Fitting a minibinder to RimI

How can a small helical protein suit a surface where aromatic and aliphatic side chains lie among charged and polar ones? That is the problem posed by this site on RimI, the ribosomal protein S18 acetylase from Bacteroidota. All structures and outcomes here are computed, not measured.

Target sequence: MTAYTLRPATLTDLSTIGMLAHDIWWKTYPGIISEAQIHYMLDAMYSEKALQVQLENGYTFLLLYEGAKPIGFVAYAPMRPDQTVRIEKIYLHPAYQGKRLGRKMIDEVATLTQRQGGKALELNVNRSNPAKGFYERCGFVITQEVDLPIGEFWMNDYIMRKELA

Starting binder: GLTPFLRMLEELKPLFKEVYKEYPDFESKKKAITEIIRRVFRENGYKIRITEEDVEDILRNAKNAEAFFIDFLESLFRGLNQ

Folding the sequences together gives this model.
Amino acid sequence: MTAYTLRPATLTDLSTIGMLAHDIWWKTYPGIISEAQIHYMLDAMYSEKALQVQLENGYTFLLLYEGAKPIGFVAYAPMRPDQTVRIEKIYLHPAYQGKRLGRKMIDEVATLTQRQGGKALELNVNRSNPAKGFYERCGFVITQEVDLPIGEFWMNDYIMRKELA
Amino acid sequence: GLTPFLRMLEELKPLFKEVYKEYPDFESKKKAITEIIRRVFRENGYKIRITEEDVEDILRNAKNAEAFFIDFLESLFRGLNQ
């Protein structure tokens, strides 16, 4: 039986997260953004130094494993005063999609949030992103439309929220 | 080789660091960051409509300038990669 485990990352896992992000990004984003942008974003957000900054800022990363193999991760910010936790990153290796593993990661964040007295999860998703349907099936609903207009580049997101029991 | 847009993003790093050093309270930091983003984008030929409310969502979690920049980049990337 294949075992899928999800556990908190520590400082010793940063290179693993970085390598996984590198692998996923190079399988996902060529043809969508330039190679220069892929290199820049991986260095800026997923270098060991950048990941350390995020951990020290209070982010929690959970690593998803198939046995000993890391296959995905989810990252969330510290609980807000209104008892909301934001999921800021959720990545699954493309070879492992369609196995409800994205849901597994969300459900674990929900469980950990509830144990800490949290009332809701939030995330942003681009309005055109088909993952919106996946989040709806996980119990998220659209609560807000967000525009962050940057020149001729609009960030057109839904904020989606899942109330926790 | 950084593209002109990515080079502009690099310009923000030391400016955000200066704001975190010079503006200890939340409201003054929010205002300064908002104006810096507006100015840098305008000076590099980009139009931007960013409000203090947009900045506030990022700023509430960002304990330092480096964390702010990473979170700002994450937000920007989400919008650019759809």

Every substitution is in the binder. Each design is built from and compared with the reference, the best design so far, initially the starting binder.

Design 1. A quick check on isoleucine in place of Asn61: predicted gain, loss, or wash?

Result: A large loss. Asn61, in helix 3, makes a backbone hydrogen bond with target Asn57, whereas the variant has no reliably modelled placement. Isoleucine has the same backbone groups, so that contact does not explain the loss.

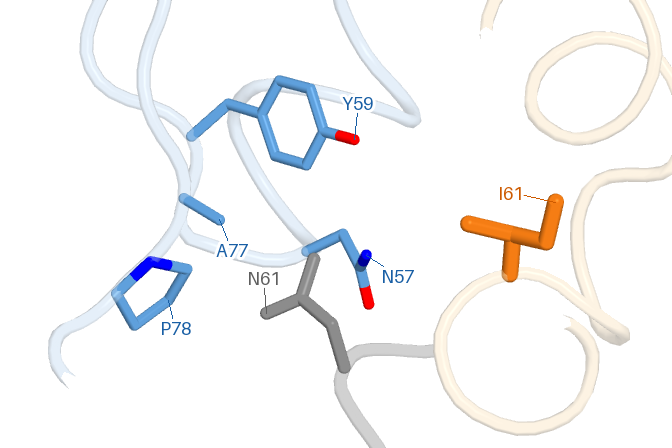
Isoleucine (orange) in place of Asn61 (gray), overlaid on the earlier pose near target Asn57, Tyr59 and Pro78 (blue). Only one of the repeated predictions is pictured each time, with dashes for its possible hydrogen bonds; the text follows the consensus of the predictions, so the two can differ.

Design 2. Glutamate in place of Asp57, with leucine in place of Asn81, would impair recognition. True?

Result: Not true; predicted recognition stays steady. Position 57, in helix 3, goes from grazing target Arg80 to forming a salt bridge with it, and loop position 81 gains a backbone hydrogen bond with target Tyr29. Neither substitution is kept.

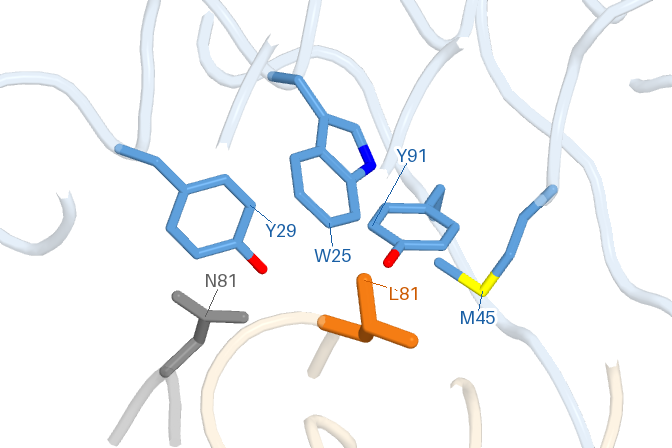
Leucine in place of Asn81, in the new pose near target Trp25, Tyr29 and Tyr91.

Design 3. Is the binder worse than the reference with lysine in place of Phe41?

Result: No, it is predicted to bind better, and becomes the reference. Phe41, in helix 2, rests against target Ile150, while lysine has no lasting target contact. Binder Phe77 now reaches target Ile150, and binder Phe5 meets target Gly151, so the benefit may come from repacking.

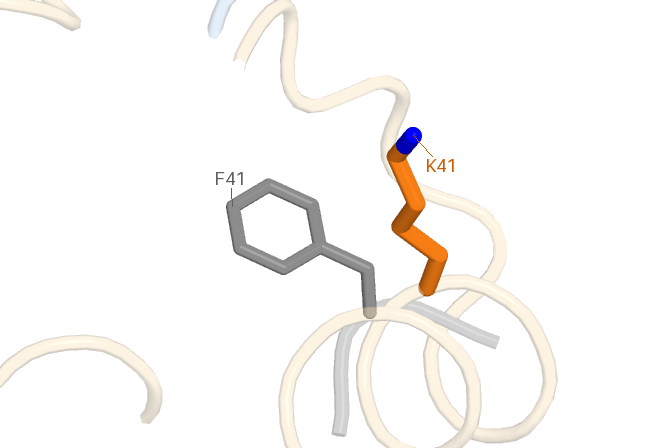
Lysine in place of Phe41, in the new pose with no target residue close enough to draw.

Design 4. Say we put proline in place of Glu53 and serine in place of Leu80. Gain, loss, or no real change?

Result: A large predicted loss, and the binder shifts. Leu80, in helix 4, nestles among target Trp25, Tyr29, Ile33 and Met155; serine instead hydrogen-bonds to target Tyr135. Position 53 loses a faint contact with target Arg80. Lost hydrophobic packing, proline disturbing helix 3, or both could be responsible.

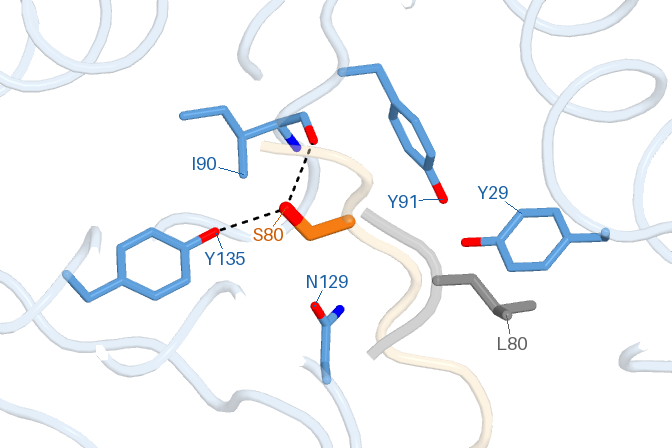
Serine in place of Leu80, in the new pose near target Tyr29, Tyr91 and Tyr135.

Design 5. Assume lysine in place of Leu73. Is binding predicted to drop?

Result: Yes, sharply. Leu73, in helix 4, lies against target Tyr40, and the variant cannot be placed with confidence. A charged side chain is probably a poor replacement for leucine against this ring.

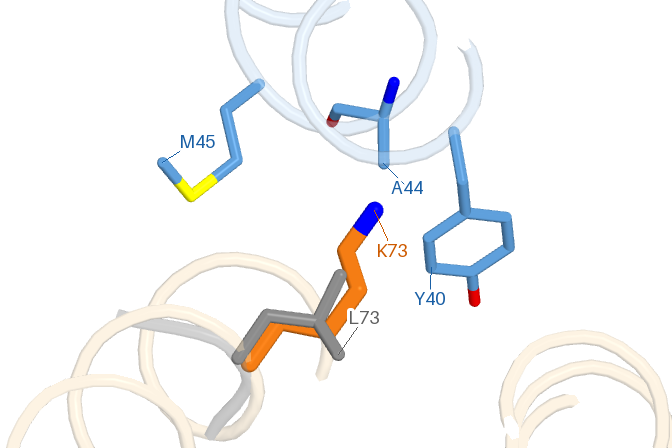
Lysine in place of Leu73, overlaid on the earlier pose near target Tyr40, Ala44 and Met45.

Design 6. Sort glutamate in place of Asp57, with isoleucine in place of Asn61: stronger binder, weaker binder, or no change?

Result: Stronger, as modelled, and both enter the reference. Glu57 keeps the salt bridge that Asp57 now makes with target Arg80, although it approaches the like charge of target Glu88. Ile61 stays against target Pro78 and trades the backbone hydrogen bond with target Asn57 for packing. Both substitutions appeared earlier without benefit, so context seems to matter.

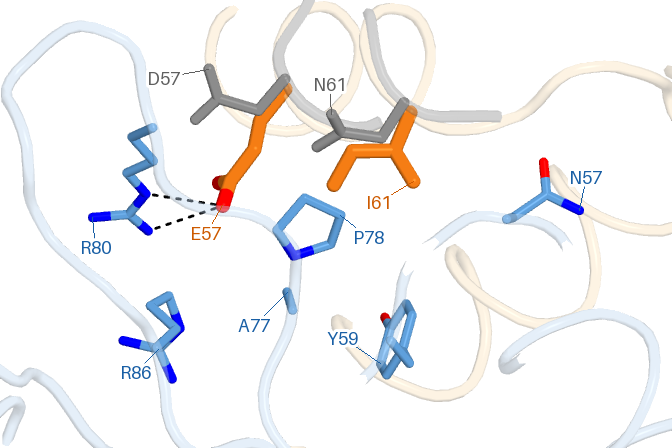
Isoleucine in place of Asn61 and glutamate in place of Asp57, near target Asn57, Pro78 and Arg80.

Design 7. A quick check on phenylalanine in place of Asp71: gain, loss, or wash?

Result: A predicted gain, carried into the reference. Asp71, in helix 4, hydrogen-bonds to target Gln54 and Tyr59. The ring instead lies across both and target Asn57. Covering this patch probably repays the lost bonds and avoids the cost of stripping water from a carboxylate.

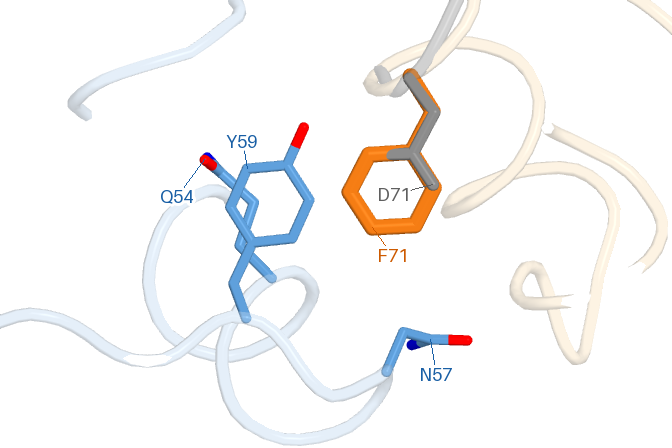
Phenylalanine in place of Asp71, near target Gln54, Asn57 and Tyr59.

Design 8. Aspartate in place of Glu10 would impair recognition. True?

Result: Not true; computed recognition holds steady, and the reference stands. Either acid in helix 1 touches and hydrogen-bonds to target Tyr40, so the shorter reach seems sufficient.

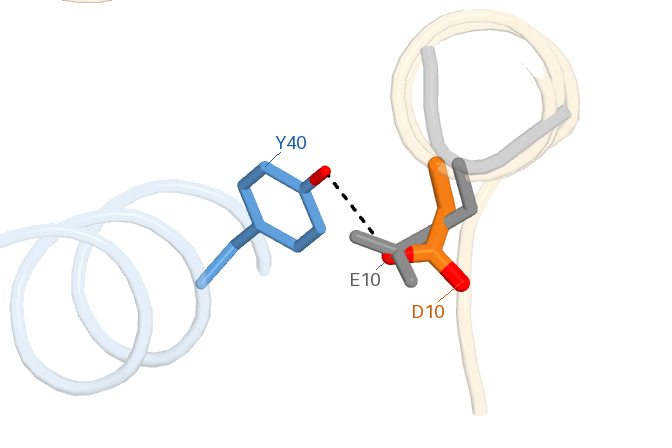
Aspartate in place of Glu10, beside target Tyr40.

Design 9. Is the binder worse with isoleucine in place of Thr3 and valine in place of Ile48?

Result: Yes, it is predicted to bind worse. Loop position 3 loses a marginal contact with target Ala36, while loop position 48 still skims target Pro149. Binder Leu2 also leaves target Tyr40, suggesting an indirect effect that cannot be assigned to either substitution.

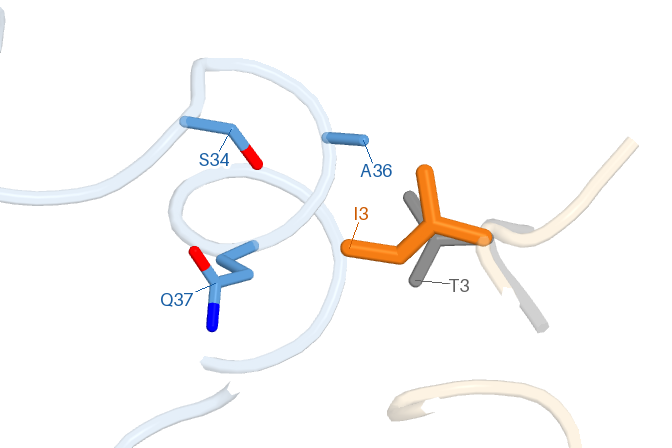
Isoleucine in place of Thr3, near target Ser34, Ala36 and Gln37.

Design 10. Say we put lysine in place of Phe71. Gain, loss, or no real change?

Result: A large predicted loss. Lysine hydrogen-bonds to target Tyr59 and pairs with target Glu88, but these links apparently cannot replace the ring's packing across target Gln54, Asn57 and Tyr59.

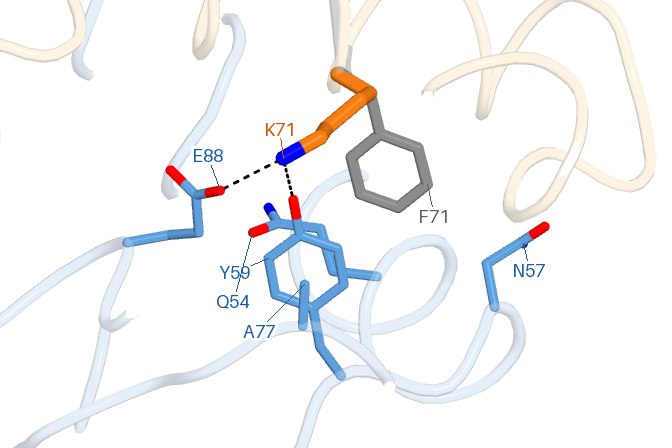
Lysine in place of Phe71, near target Gln54, Tyr59 and Glu88.

Design 11. Assume glutamine in place of Lys47. Is binding predicted to drop?

Result: No, it is predicted to stay level. The loop lysine only brushes target Pro149, Gly151 and Glu152. Glutamine settles against target Pro149 and Trp154, but binder Glu74 and Gln82 lose contacts, perhaps cancelling any benefit. Lys47 stays.

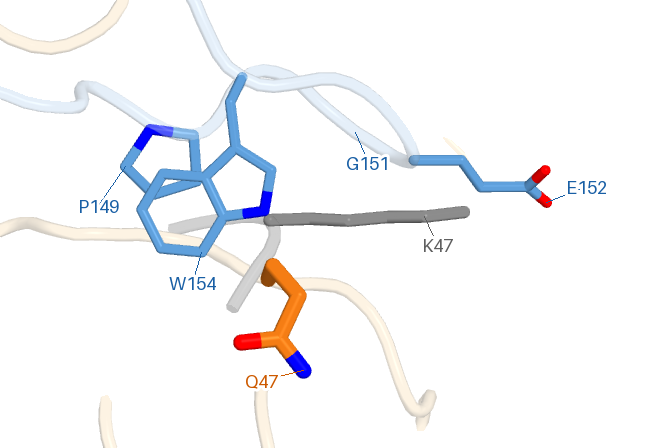
Glutamine in place of Lys47, near target Pro149 and Trp154.

Design 12. Sort threonine in place of Gln82: stronger binder, weaker binder, or no change?

Result: No predicted change, so Gln82 stays. This terminal residue exchanges packing with target Tyr91 for Ile90, and a hydrogen bond to the target backbone at Leu92 for one at Asn124. The arrangements appear equivalent.

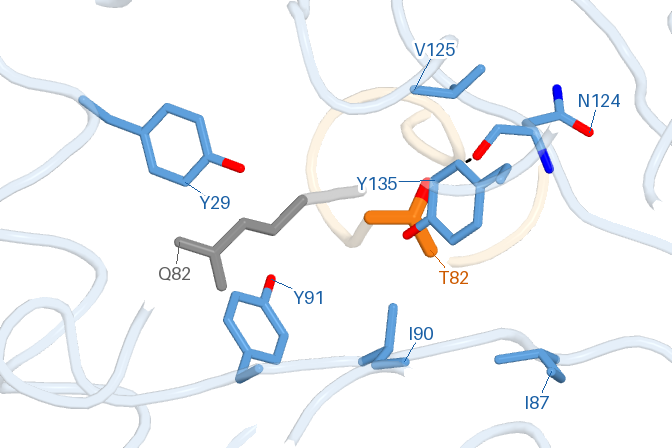
Threonine in place of Gln82, near target Ile90, Tyr91 and Asn124.

Design 13. A quick check on arginine in place of Glu74: gain, loss, or wash?

Result: A predicted loss. Glu74, in helix 4, forms a salt bridge with target Lys89 and a hydrogen bond with target Tyr59, despite lying near target Glu88. Arginine instead hydrogen-bonds to target Tyr46 and Gln54. The lost partners probably matter more than relief from the neighbouring acid.

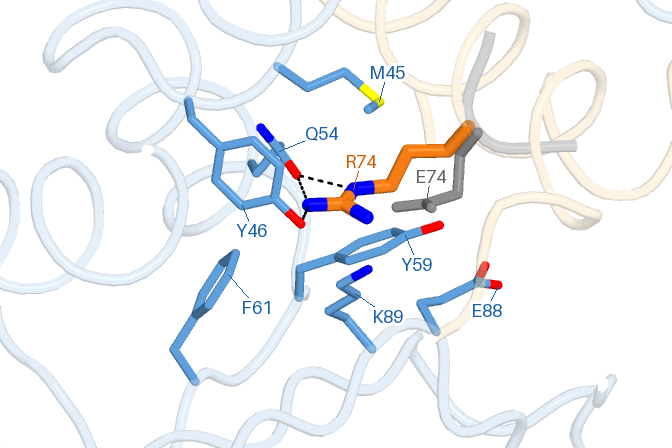
Arginine in place of Glu74, near target Tyr46, Gln54, Glu88 and Lys89.

Design 14. Asparagine in place of Ile61 would impair recognition. True?

Result: Not true; predicted recognition is about the same, and Ile61 stays. Both residues rest on target Pro78. Isoleucine appears dispensable here, which tentatively points to Glu57 for the gain in design 6.

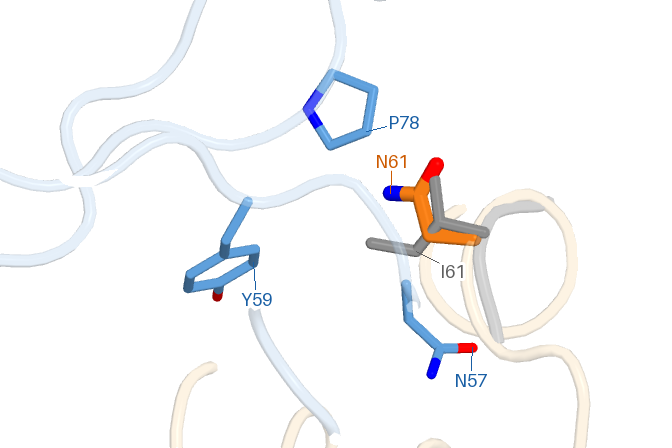
Asparagine in place of Ile61, near target Asn57, Tyr59 and Pro78.

Design 15. Is the binder worse than the reference with arginine in place of Leu6?

Result: Yes, modelled binding is weaker. Leu6, in helix 1, fits against target Ala36, Gln37 and Tyr40. Arginine loses the contact with target Gln37, and its charge may suit this patch poorly.

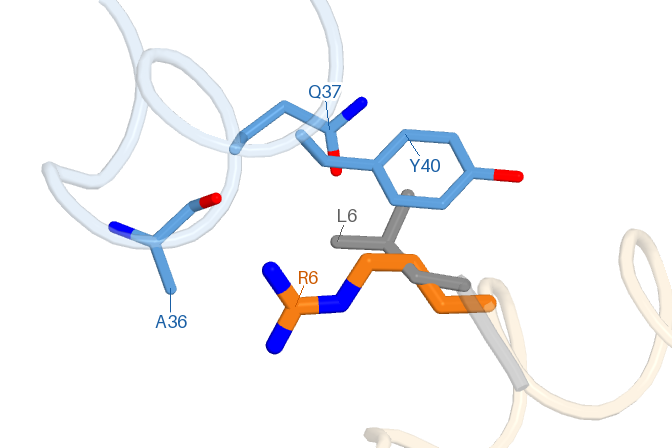
Arginine in place of Leu6, near target Ala36, Gln37 and Tyr40.

Design 16. Say we put glycine in place of Ala67 and lysine in place of Leu80. Gain, loss, or no real change?

Result: A predicted loss. Glycine gives up most of alanine's contact with target Asn57 and may loosen helix 4. Lysine retains leucine's contacts with target Trp25, Tyr29 and Ile33, but brings charge into a hydrophobic pocket. Either substitution could be responsible.

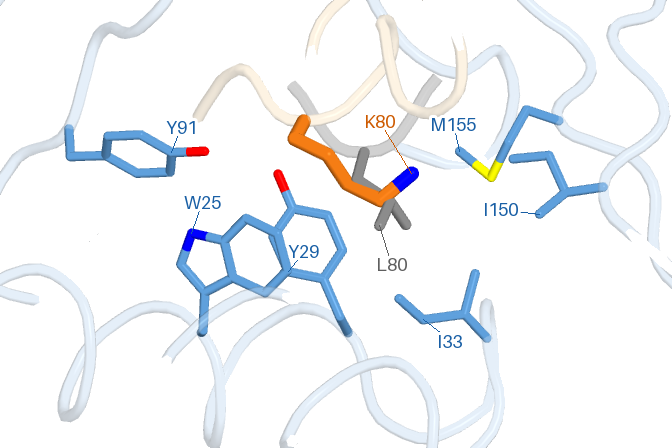
Lysine in place of Leu80, near target Trp25, Tyr29, Ile33 and Met155.

Design 17. Assume tryptophan in place of Phe71. Is binding predicted to drop?

Result: Yes, steeply. Tryptophan still touches target Tyr59, but leaves target Gln54 and Asn57 for target Ala77 and Pro78. The larger ring probably cannot fit where phenylalanine sits.

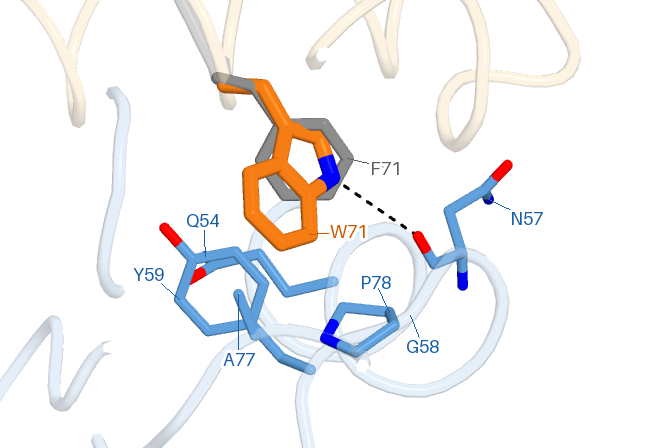
Tryptophan in place of Phe71, near target Gln54, Asn57, Tyr59, Ala77 and Pro78.

Design 18. Sort phenylalanine in place of Tyr46: stronger binder, weaker binder, or no change?

Result: No predicted change, and the reference stands. This loop ring moves from target Trp154 to target Gly151, and its hydroxyl seems to contribute little.

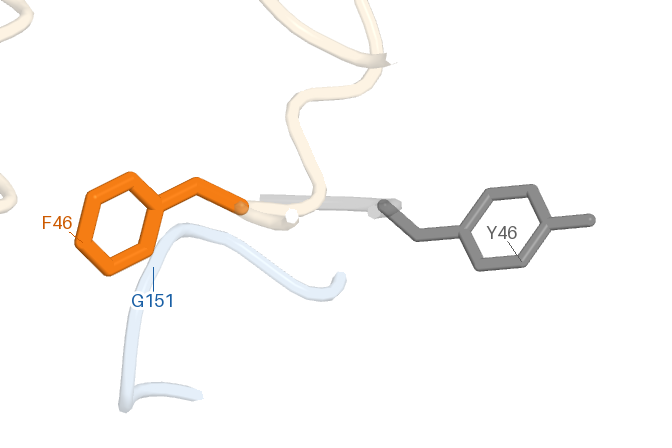
Phenylalanine in place of Tyr46, in the new pose beside target Gly151.

The best overall is design 7, carrying Lys41, Glu57, Ile61 and Phe71. It is predicted to bind far better than the starting binder, with a confidently modelled interface.

Final binder: GLTPFLRMLEELKPLFKEVYKEYPDFESKKKAITEIIRRVKRENGYKIRITEEDVEEILRIAKNAEAFFIFFLESLFRGLNQ

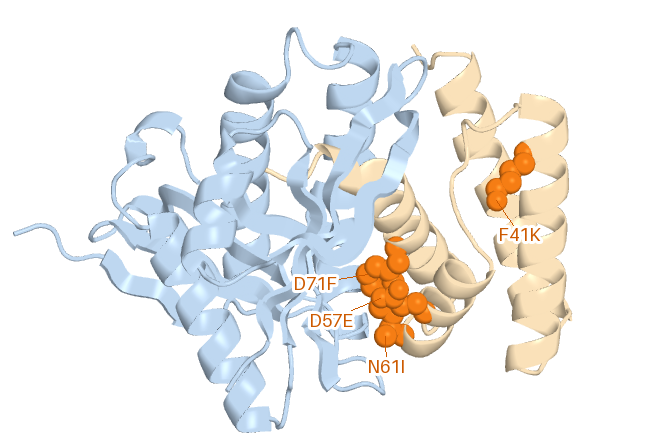
The final complex, with the target pale blue, the binder pale orange and side chains that differ from the start as orange spheres.

The predictions favor an interface carried by binder helix 4. Position 71 prefers phenylalanine against target Gln54, Asn57 and Tyr59; position 73 prefers leucine against target Tyr40; and position 74 prefers an acid beside target Lys89. Binder Leu80 appears to suit the pocket around target Trp25 and Tyr29, though it is changed only alongside other substitutions. Outside that helix, the predictions favor binder Leu6, lysine over phenylalanine at 41 and, less certainly, Glu57 facing target Arg80. Binder positions 10, 46, 47 and 82 tolerate the modest substitutions tried, while position 61 depends on context.

They argue against positive charge at binder positions 6, 71, 73 and 74, and against a larger ring at 71. Above all, they favor keeping close-fitting nonpolar side chains against the target's tyrosines, even where a replacement offers a new salt bridge.